User: The target is an acyl-CoA thioesterase from Planctomycetota.

Target sequence: MTTTFITRRRVEFCETDLAGIVHFANFYRYMEQAEHEWFRSLGLKIHGTLPDGTVFGWPRVAASCSFRSPARYDDEIEVRVTVLRLTPRSLTTSYDFLLDKTVLATGEMKTAYCLIPIGGHLRSTDIPNEYAERLGEGTVQ

Starting minibinder: GDSLPALDGGWELTISIEFREDALEKSPDLFDLMQSFFEEVYKLARAGLTPEELLARFRARFESSDLSPFIKKMSVTLERR

Co-folded model of the target and the binder:
């Protein structure tokens, strides 16, 4: 019980091939969805606009997934999110995808805090203190 | 077939992507490109290929893909569990 956050999702037909097996790409989408749910549970936004019009976000800079067993239409998959590393500018999380205690897949995603000023270019910057505190300890709001 | 032959013998397929630093700035549709590429990979995984054939075709598809210019590092491995 060392996971930071647990969520669940039911596989929808549009996520599968005609045989009802989930396309690999959807596991990367499931990781993004779990991250967003986790941020929401901490009261944190994953994307937004600062008062001066600067857009902020947490773009994905690296991702991996190991596929062990197929997921199928109508499966209810448990997704367990764990923080692996939090640096001044980036977050690395792991994802376990389970069906009835069987691990179907495991993933890892690295995201960075980035800004896009009006008329400017995307750049990474230090994670704001509010984010770092809540993400680093899984702080309950 | 409706199976994933590469996975039937207890094999584990791992796909890892690291984006170039400026990838998101240079391609606003990077996520769509990634989705398109993984659809191709999925088709290969369903094709009943040997592990060696799967890895070889994966590399060829990546090298010719619209995704490859935005990737700093890509790896694919197939390991027996």
């Amino acid at each position: 019980m060392t996971t930071t956050f647990i969520t669940r999702r039911r596989v929808e037909f549009c996520e599968t091939d005609l045989a009802g097996i989930v396309h690999f790409a959807n596991f990367y989408r499931y990781m993004e969805q779990a991250e967003h749910e986790w941020f929401r549970s901490l009261g944190l936004k994953i994307h937004g606009t600062l008062p001066d019009g600067t857009v902020f976000g947490w773009p994905r800079v690296a991702a991996s997934c190991s596929f062990r067993s197929p997921a199928r239409y109508d499966d209810e998959i448990e997704v367990r999110v764990t923080v692996l590393r939090l640096t001044p500018r980036s977050l690395t999380t792991s994802y376990d995808f389970l069906l009835d205690k069987t691990v179907l897949a495991t993933g890892e995603m690295k995201t960075a805090y980035c800004l896009i000023p009006i008329g400017g270019h995307l750049r990474s910057t230090d994670i704001p203190n509010e984010y770092a505190e809540r993400l680093g300890e899984g702080t309950v709001q | 077939g409706d199976s994933l032959p590469a996975l039937d013998g207890g094999w584990e397929l791992t796909i890892s992507i690291e984006f170039r630093e400026d990838a998101l700035e240079k391609s606003p549709d990077l996520f769509d490109l990634m989705q398109s590429f993984f659809e191709e990979v999925y088709k290969l995984a369903r094709a009943g290929l040997t592990p060696e054939e799967l890895l070889a075709r994966f590399r060829a598809r990546f090298e010719s893909s619209d995704l490859s210019p935005f990737i700093k590092k890509m790896s694919v491995t197939l390991e027996r569990r």

Reply: The structures and binding changes described here are computed predictions, not experimental observations.

User: In the first trial, does asparagine in place of the binder's Leu13 sacrifice binding strength?

Reply: Yes, the predicted loss is large. Leu13, on the binder's first strand, packs against target Phe24 and pairs its backbone with Phe67. Asparagine leaves no reliable bound structure, perhaps because a polar amide suits this aromatic patch poorly. The starting design remains the running best.

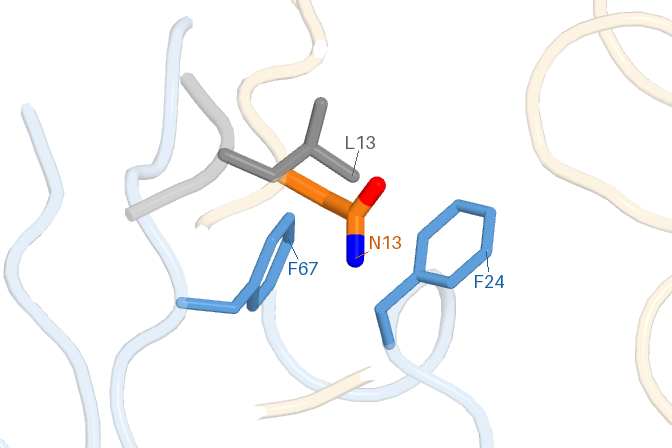
Asparagine (orange) in place of Leu13 (gray), with target Phe24 and Phe67 (blue). In every panel, a dashed line is a polar contact in that particular model; some don't hold up in repeat predictions, and the text doesn't count them.

User: Should I expect isoleucine in place of Leu13, glutamate in place of Gln35 and aspartate in place of Glu39 to boost binding?

Reply: No, expect no change. Ile13 loses target Phe24 but stays nonpolar and keeps the backbone pairing. On the third helix, Glu35 gains a hydrogen bond to target His23, and Asp39 preserves one. None is kept.

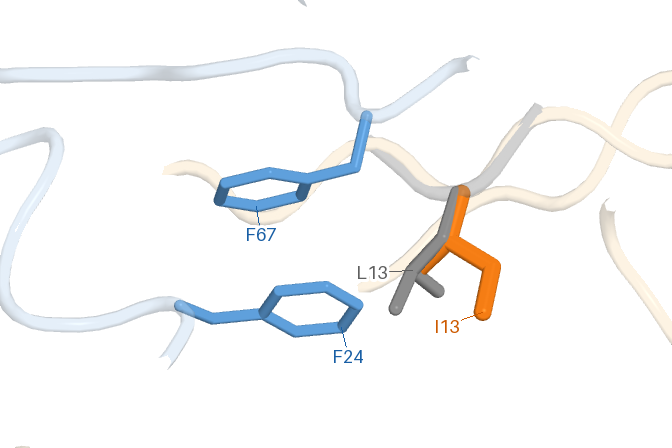
Isoleucine in place of Leu13, with target Phe24 and Phe67.

User: Hypothetically, would aspartate in place of Glu12, valine in place of Ile15 and alanine in place of Arg81 make binding worse or better?

Reply: Neither, by prediction. Asp12 retains the salt bridge to target Arg68, while Val15 loses its packing on Phe67. Ala81 removes both a contact and a like charge near Arg68. The running best stands.

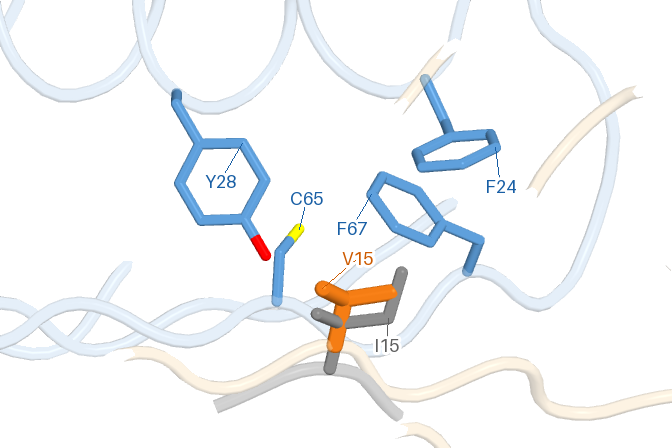
Valine in place of Ile15, with target Phe24, Tyr28, Cys65 and Phe67.

User: Before I order valine in place of both Glu25 and Gln35, does that hurt binding?

Reply: No, it is predicted to be essentially neutral. Both original helix residues only graze the target. Val25 now rests on its Leu122 and Val35 on its Arg29, apparently adding little. Neither is kept.

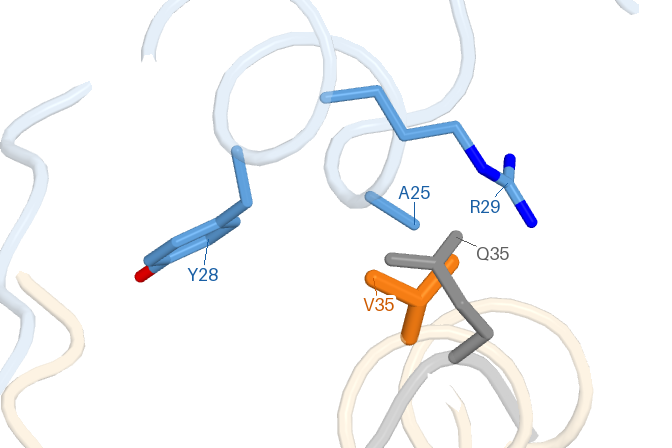
Valine in place of Gln35, with target Ala25, Tyr28 and Arg29.

User: Does leucine in place of Phe38 sacrifice binding strength?

Reply: No, predicted strength improves. Both side chains pack from the third helix against target Ala25 and Tyr28, so the smaller leucine may simply fit better. Binder Ser16 also gains a hydrogen bond to target Ser64. This becomes the running best.

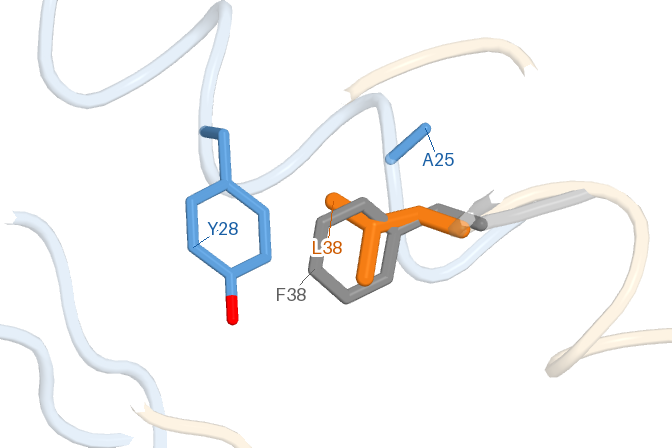
Leucine in place of Phe38, with target Ala25 and Tyr28.

User: Should I expect leucine in place of Gln35 and histidine in place of Tyr42 to boost binding?

Reply: Yes, a boost is predicted. Leu35 trades a hydrogen bond to target Arg29 for packing against it. His42 keeps tyrosine's hydrogen bond to target Asp17, while its bond to the target backbone moves from Ile21 to Phe24. Binder Leu4 also reaches Phe24, though Ser16 loses its hydrogen bond. Both replacements carry forward, and their effects cannot be separated.

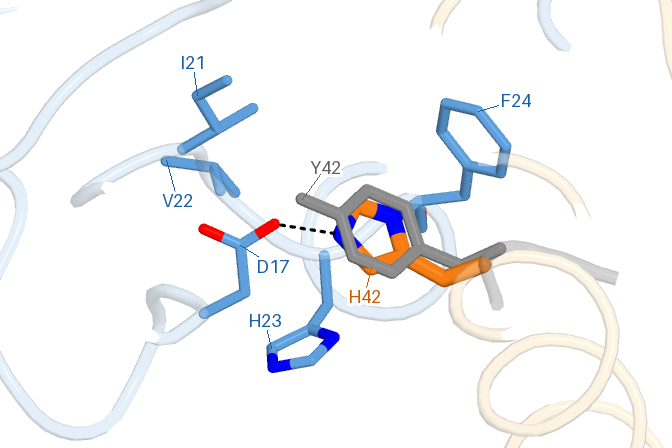
Histidine in place of Tyr42, with target Asp17, Ile21, His23 and Phe24.

User: Would leucine in place of Ser16 and threonine in place of His42 make binding worse or better?

Reply: Worse, the model predicts. Leu16 still touches target Ser64, but Thr42 loses the hydrogen bonds to Asp17 and Phe24, probably for lack of reach. Binder Glu12 also loses its salt bridge, so the cause is uncertain. Both are dropped.

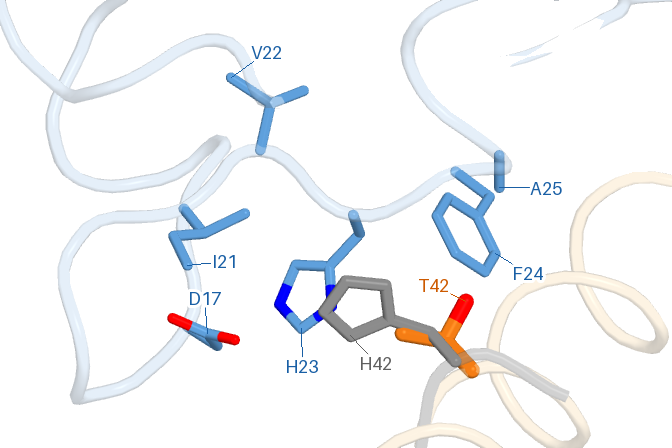
Threonine in place of His42, with target Asp17, His23 and Phe24.

User: Before I order tyrosine in place of Leu7 and aspartate in place of Glu39, do they hurt binding?

Reply: No, the prediction is about neutral. Tyr7, on the first helix, leaves target Ile21 and lies along Phe67 through Pro70. The shorter Asp39 loses its hydrogen bond to His23, possibly offsetting any gain. Neither is kept.

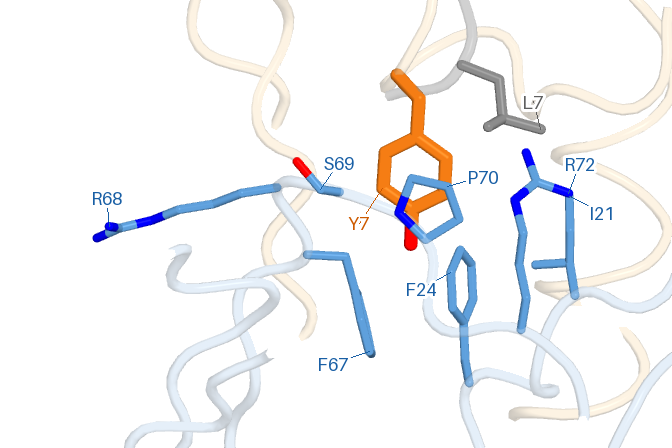
Tyrosine in place of Leu7, with target Ile21 and Phe67 through Pro70.

User: Do leucine in place of Glu12 and methionine in place of Phe19 sacrifice binding strength?

Reply: Yes, predicted strength falls. Met19 preserves the packing and backbone pairing with target Val61. Leu12 still touches Ser66 and Arg68 but cannot form the salt bridge, making the lost charge the likelier cause. Both are dropped.

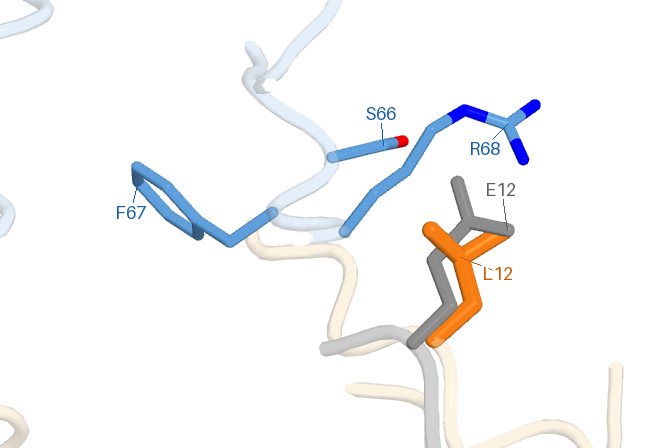
Leucine in place of Glu12, with target Ser66, Phe67 and Arg68.

User: Should I expect valine in place of Ile15, on its own, to boost binding?

Reply: No, expect no change. Valine loses the packing on target Phe67, but its backbone still bonds to Tyr28 and Cys65, suggesting that the extra methyl group matters little. Ile15 stays.

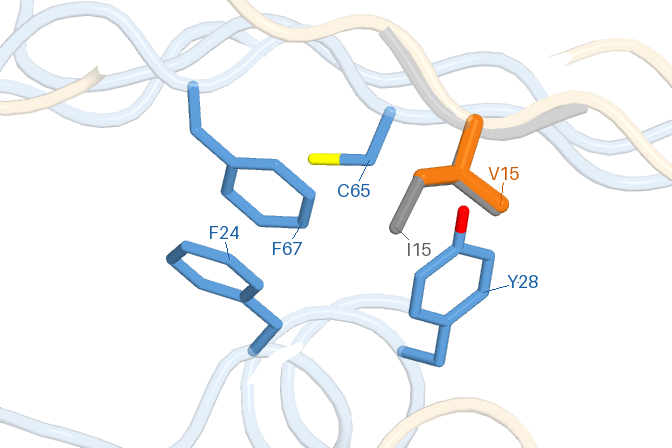
Valine in place of Ile15, with target Phe24, Tyr28, Cys65 and Phe67.

User: Would leucine in place of Ile17, with arginine in place of both Glu25 and Ala45, make binding worse or better?

Reply: Neither is predicted. Leu17 keeps the backbone pairing with target Ala63, and Arg25 loses a hydrogen bond to His121. Arg45 gives up packing on Phe24 and bridges to target Asp17, but binder Arg46 loses that same salt bridge. The running best stands.

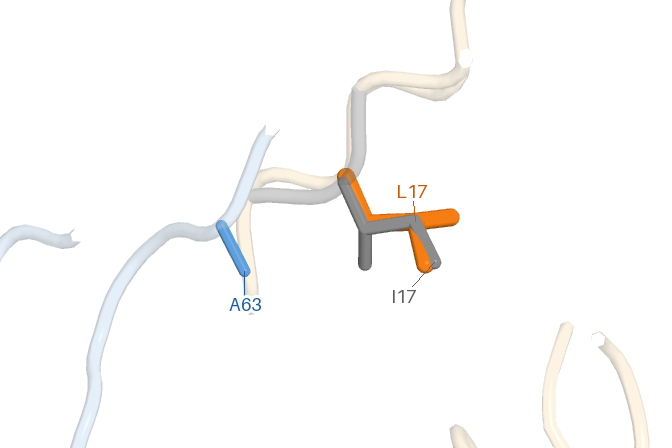
Leucine in place of Ile17, with target Ala63.

User: Before I order methionine in place of Leu13 and aspartate in place of Glu18, do they hurt binding?

Reply: No, they are computed to be roughly neutral. Met13 loses side-chain contact with target Phe67 but still offers Phe24 a nonpolar partner. The shorter Asp18 only brushes Ala62. Neither is kept.

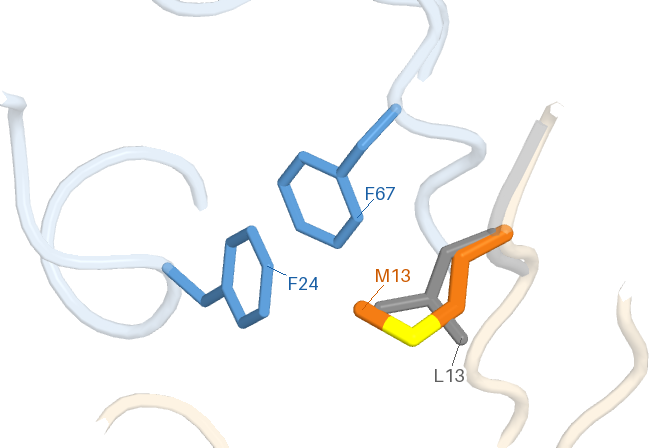
Methionine in place of Leu13, with target Phe24 and Phe67.

User: Do asparagine in place of Asp2 and phenylalanine in place of Ile17 sacrifice binding strength?

Reply: No, predicted strength improves. Position 2 has no lasting target contact before or after, and Phe17 keeps the same backbone bond to target Ala63. Binder Arg46 gains packing and Glu18 loses some, so the contacts offer no clear explanation. Both replacements join the running best.

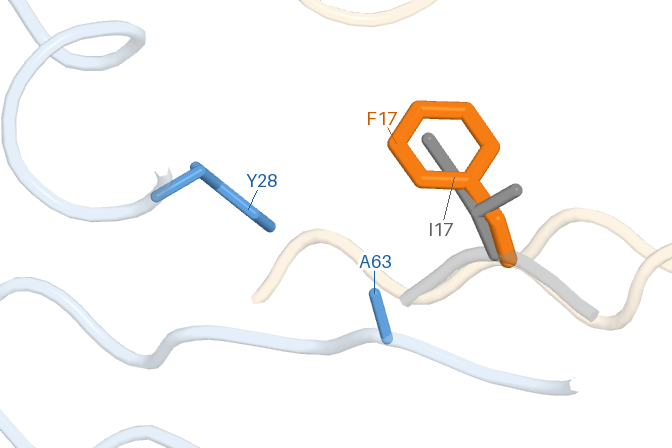
Phenylalanine in place of Ile17, with target Tyr28 and Ala63.

User: Should I expect arginine in place of Leu7 and alanine in place of Leu13 to boost binding?

Reply: No, expect a decline. Arg7 leaves target Phe67 for Pro70, bringing positive charge near Arg72. Ala13 keeps its backbone pairing but no longer packs against Phe24 or Phe67. Repulsion and lost nonpolar contact could both contribute. Both replacements are dropped.

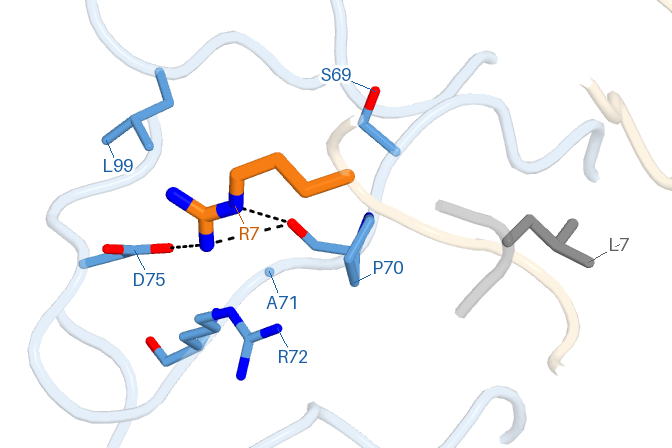
Arginine in place of Leu7, with the old binder laid onto the new pose, near target Ser69, Pro70 and Arg72.

User: Would histidine in place of Arg46 make binding worse or better?

Reply: Neither, by prediction. The salt bridge from the third helix to target Asp17 disappears, so it seems dispensable here. Arg46 stays nonetheless.

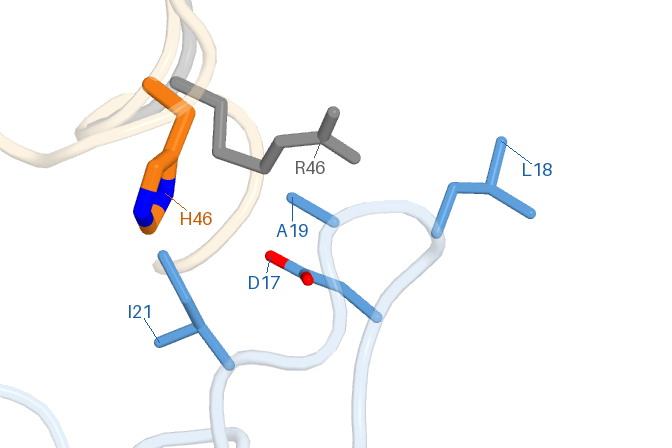
Histidine in place of Arg46, with target Asp17, Leu18, Ala19 and Ile21.

User: Before I order aspartate in place of Ser27, with alanine in place of both Gly9 and Glu63, do they hurt binding?

Reply: No, they are predicted to help. Loop residue Asp27 keeps serine's contact with target Pro59 and adds a salt bridge to Arg60 and a hydrogen bond to its backbone. That charge pairing is a plausible cause, but the alanines, though not in steady contact with the target, may stabilize their helices. Binder Asn2, Leu7 and Ser16 also gain contacts. All three replacements carry forward.

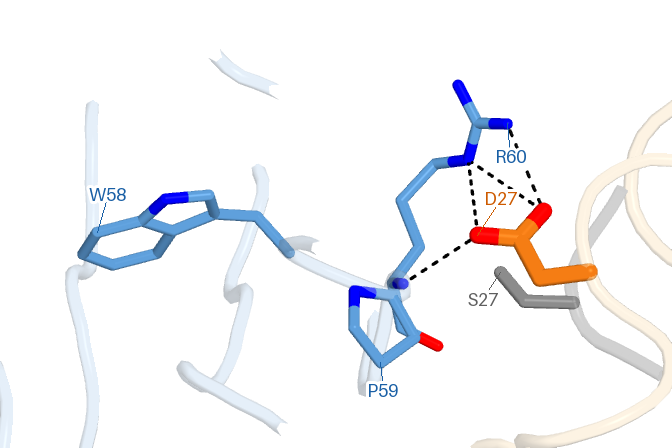
Aspartate in place of Ser27, with target Trp58, Pro59 and Arg60.

User: Do phenylalanine in place of Leu13 and glycine in place of Ser16 sacrifice binding strength?

Reply: No, predicted strength is preserved. Phe13 packs against both target Phe24 and Phe67, while Gly16 loses the hydrogen bond to Ser64, perhaps cancelling any gain. Neither is kept.

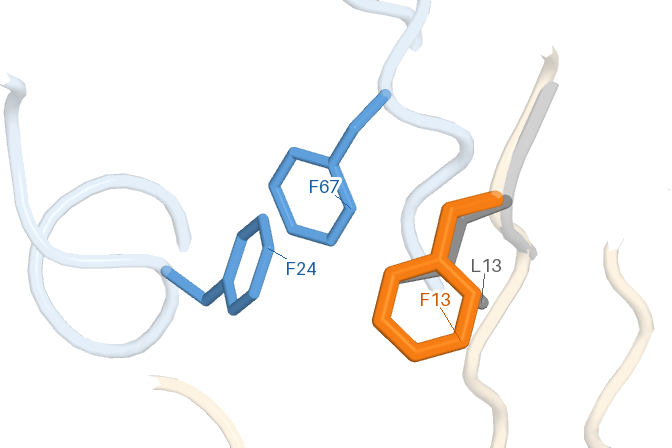
Phenylalanine in place of Leu13, with target Phe24 and Phe67.

User: Which design is best overall?

Reply: The one that adds Ala9, Asp27 and Ala63 to Asn2, Phe17, Leu35, Leu38 and His42. It is predicted to bind far better than the start, with a confidently modelled interface.

Its sequence: GNSLPALDAGWELTISFEFREDALEKDPDLFDLMLSFLEEVHKLARAGLTPEELLARFRARFASSDLSPFIKKMSVTLERR

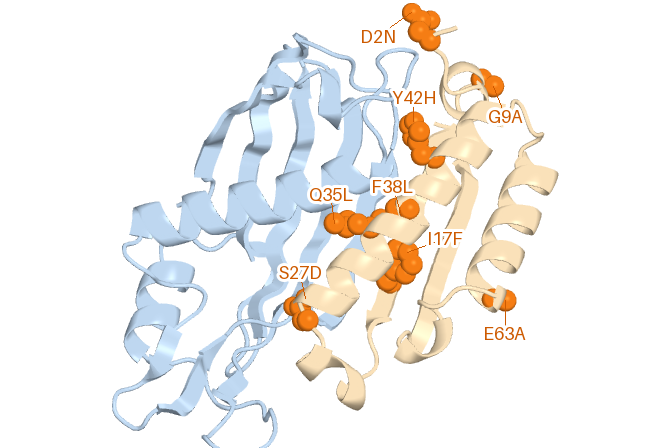
The final complex, with the target pale blue, the binder pale orange and the side chains that differ from the start as orange spheres.

User: What does this target want from a binder?

Reply: The predictions favor a strand whose positions 13, 15, 17 and 19 pair with the backbone of target Phe67, Cys65, Ala63 and Val61. These positions carry nonpolar side chains, and 13 appears to need a sizeable one beside target Phe24.

On the binder's third helix, leucine is favored over phenylalanine at 38, against target Ala25 and Tyr28. Leucine at 35 is favored together with histidine at 42, which hydrogen-bonds to target Asp17. Acidic residues at 12 and 27 appear to suit target Arg68 and Arg60.

Avoid asparagine at 13. On weaker evidence from combined replacements, also avoid alanine at 13, arginine at 7, leucine at 12 and threonine at 42.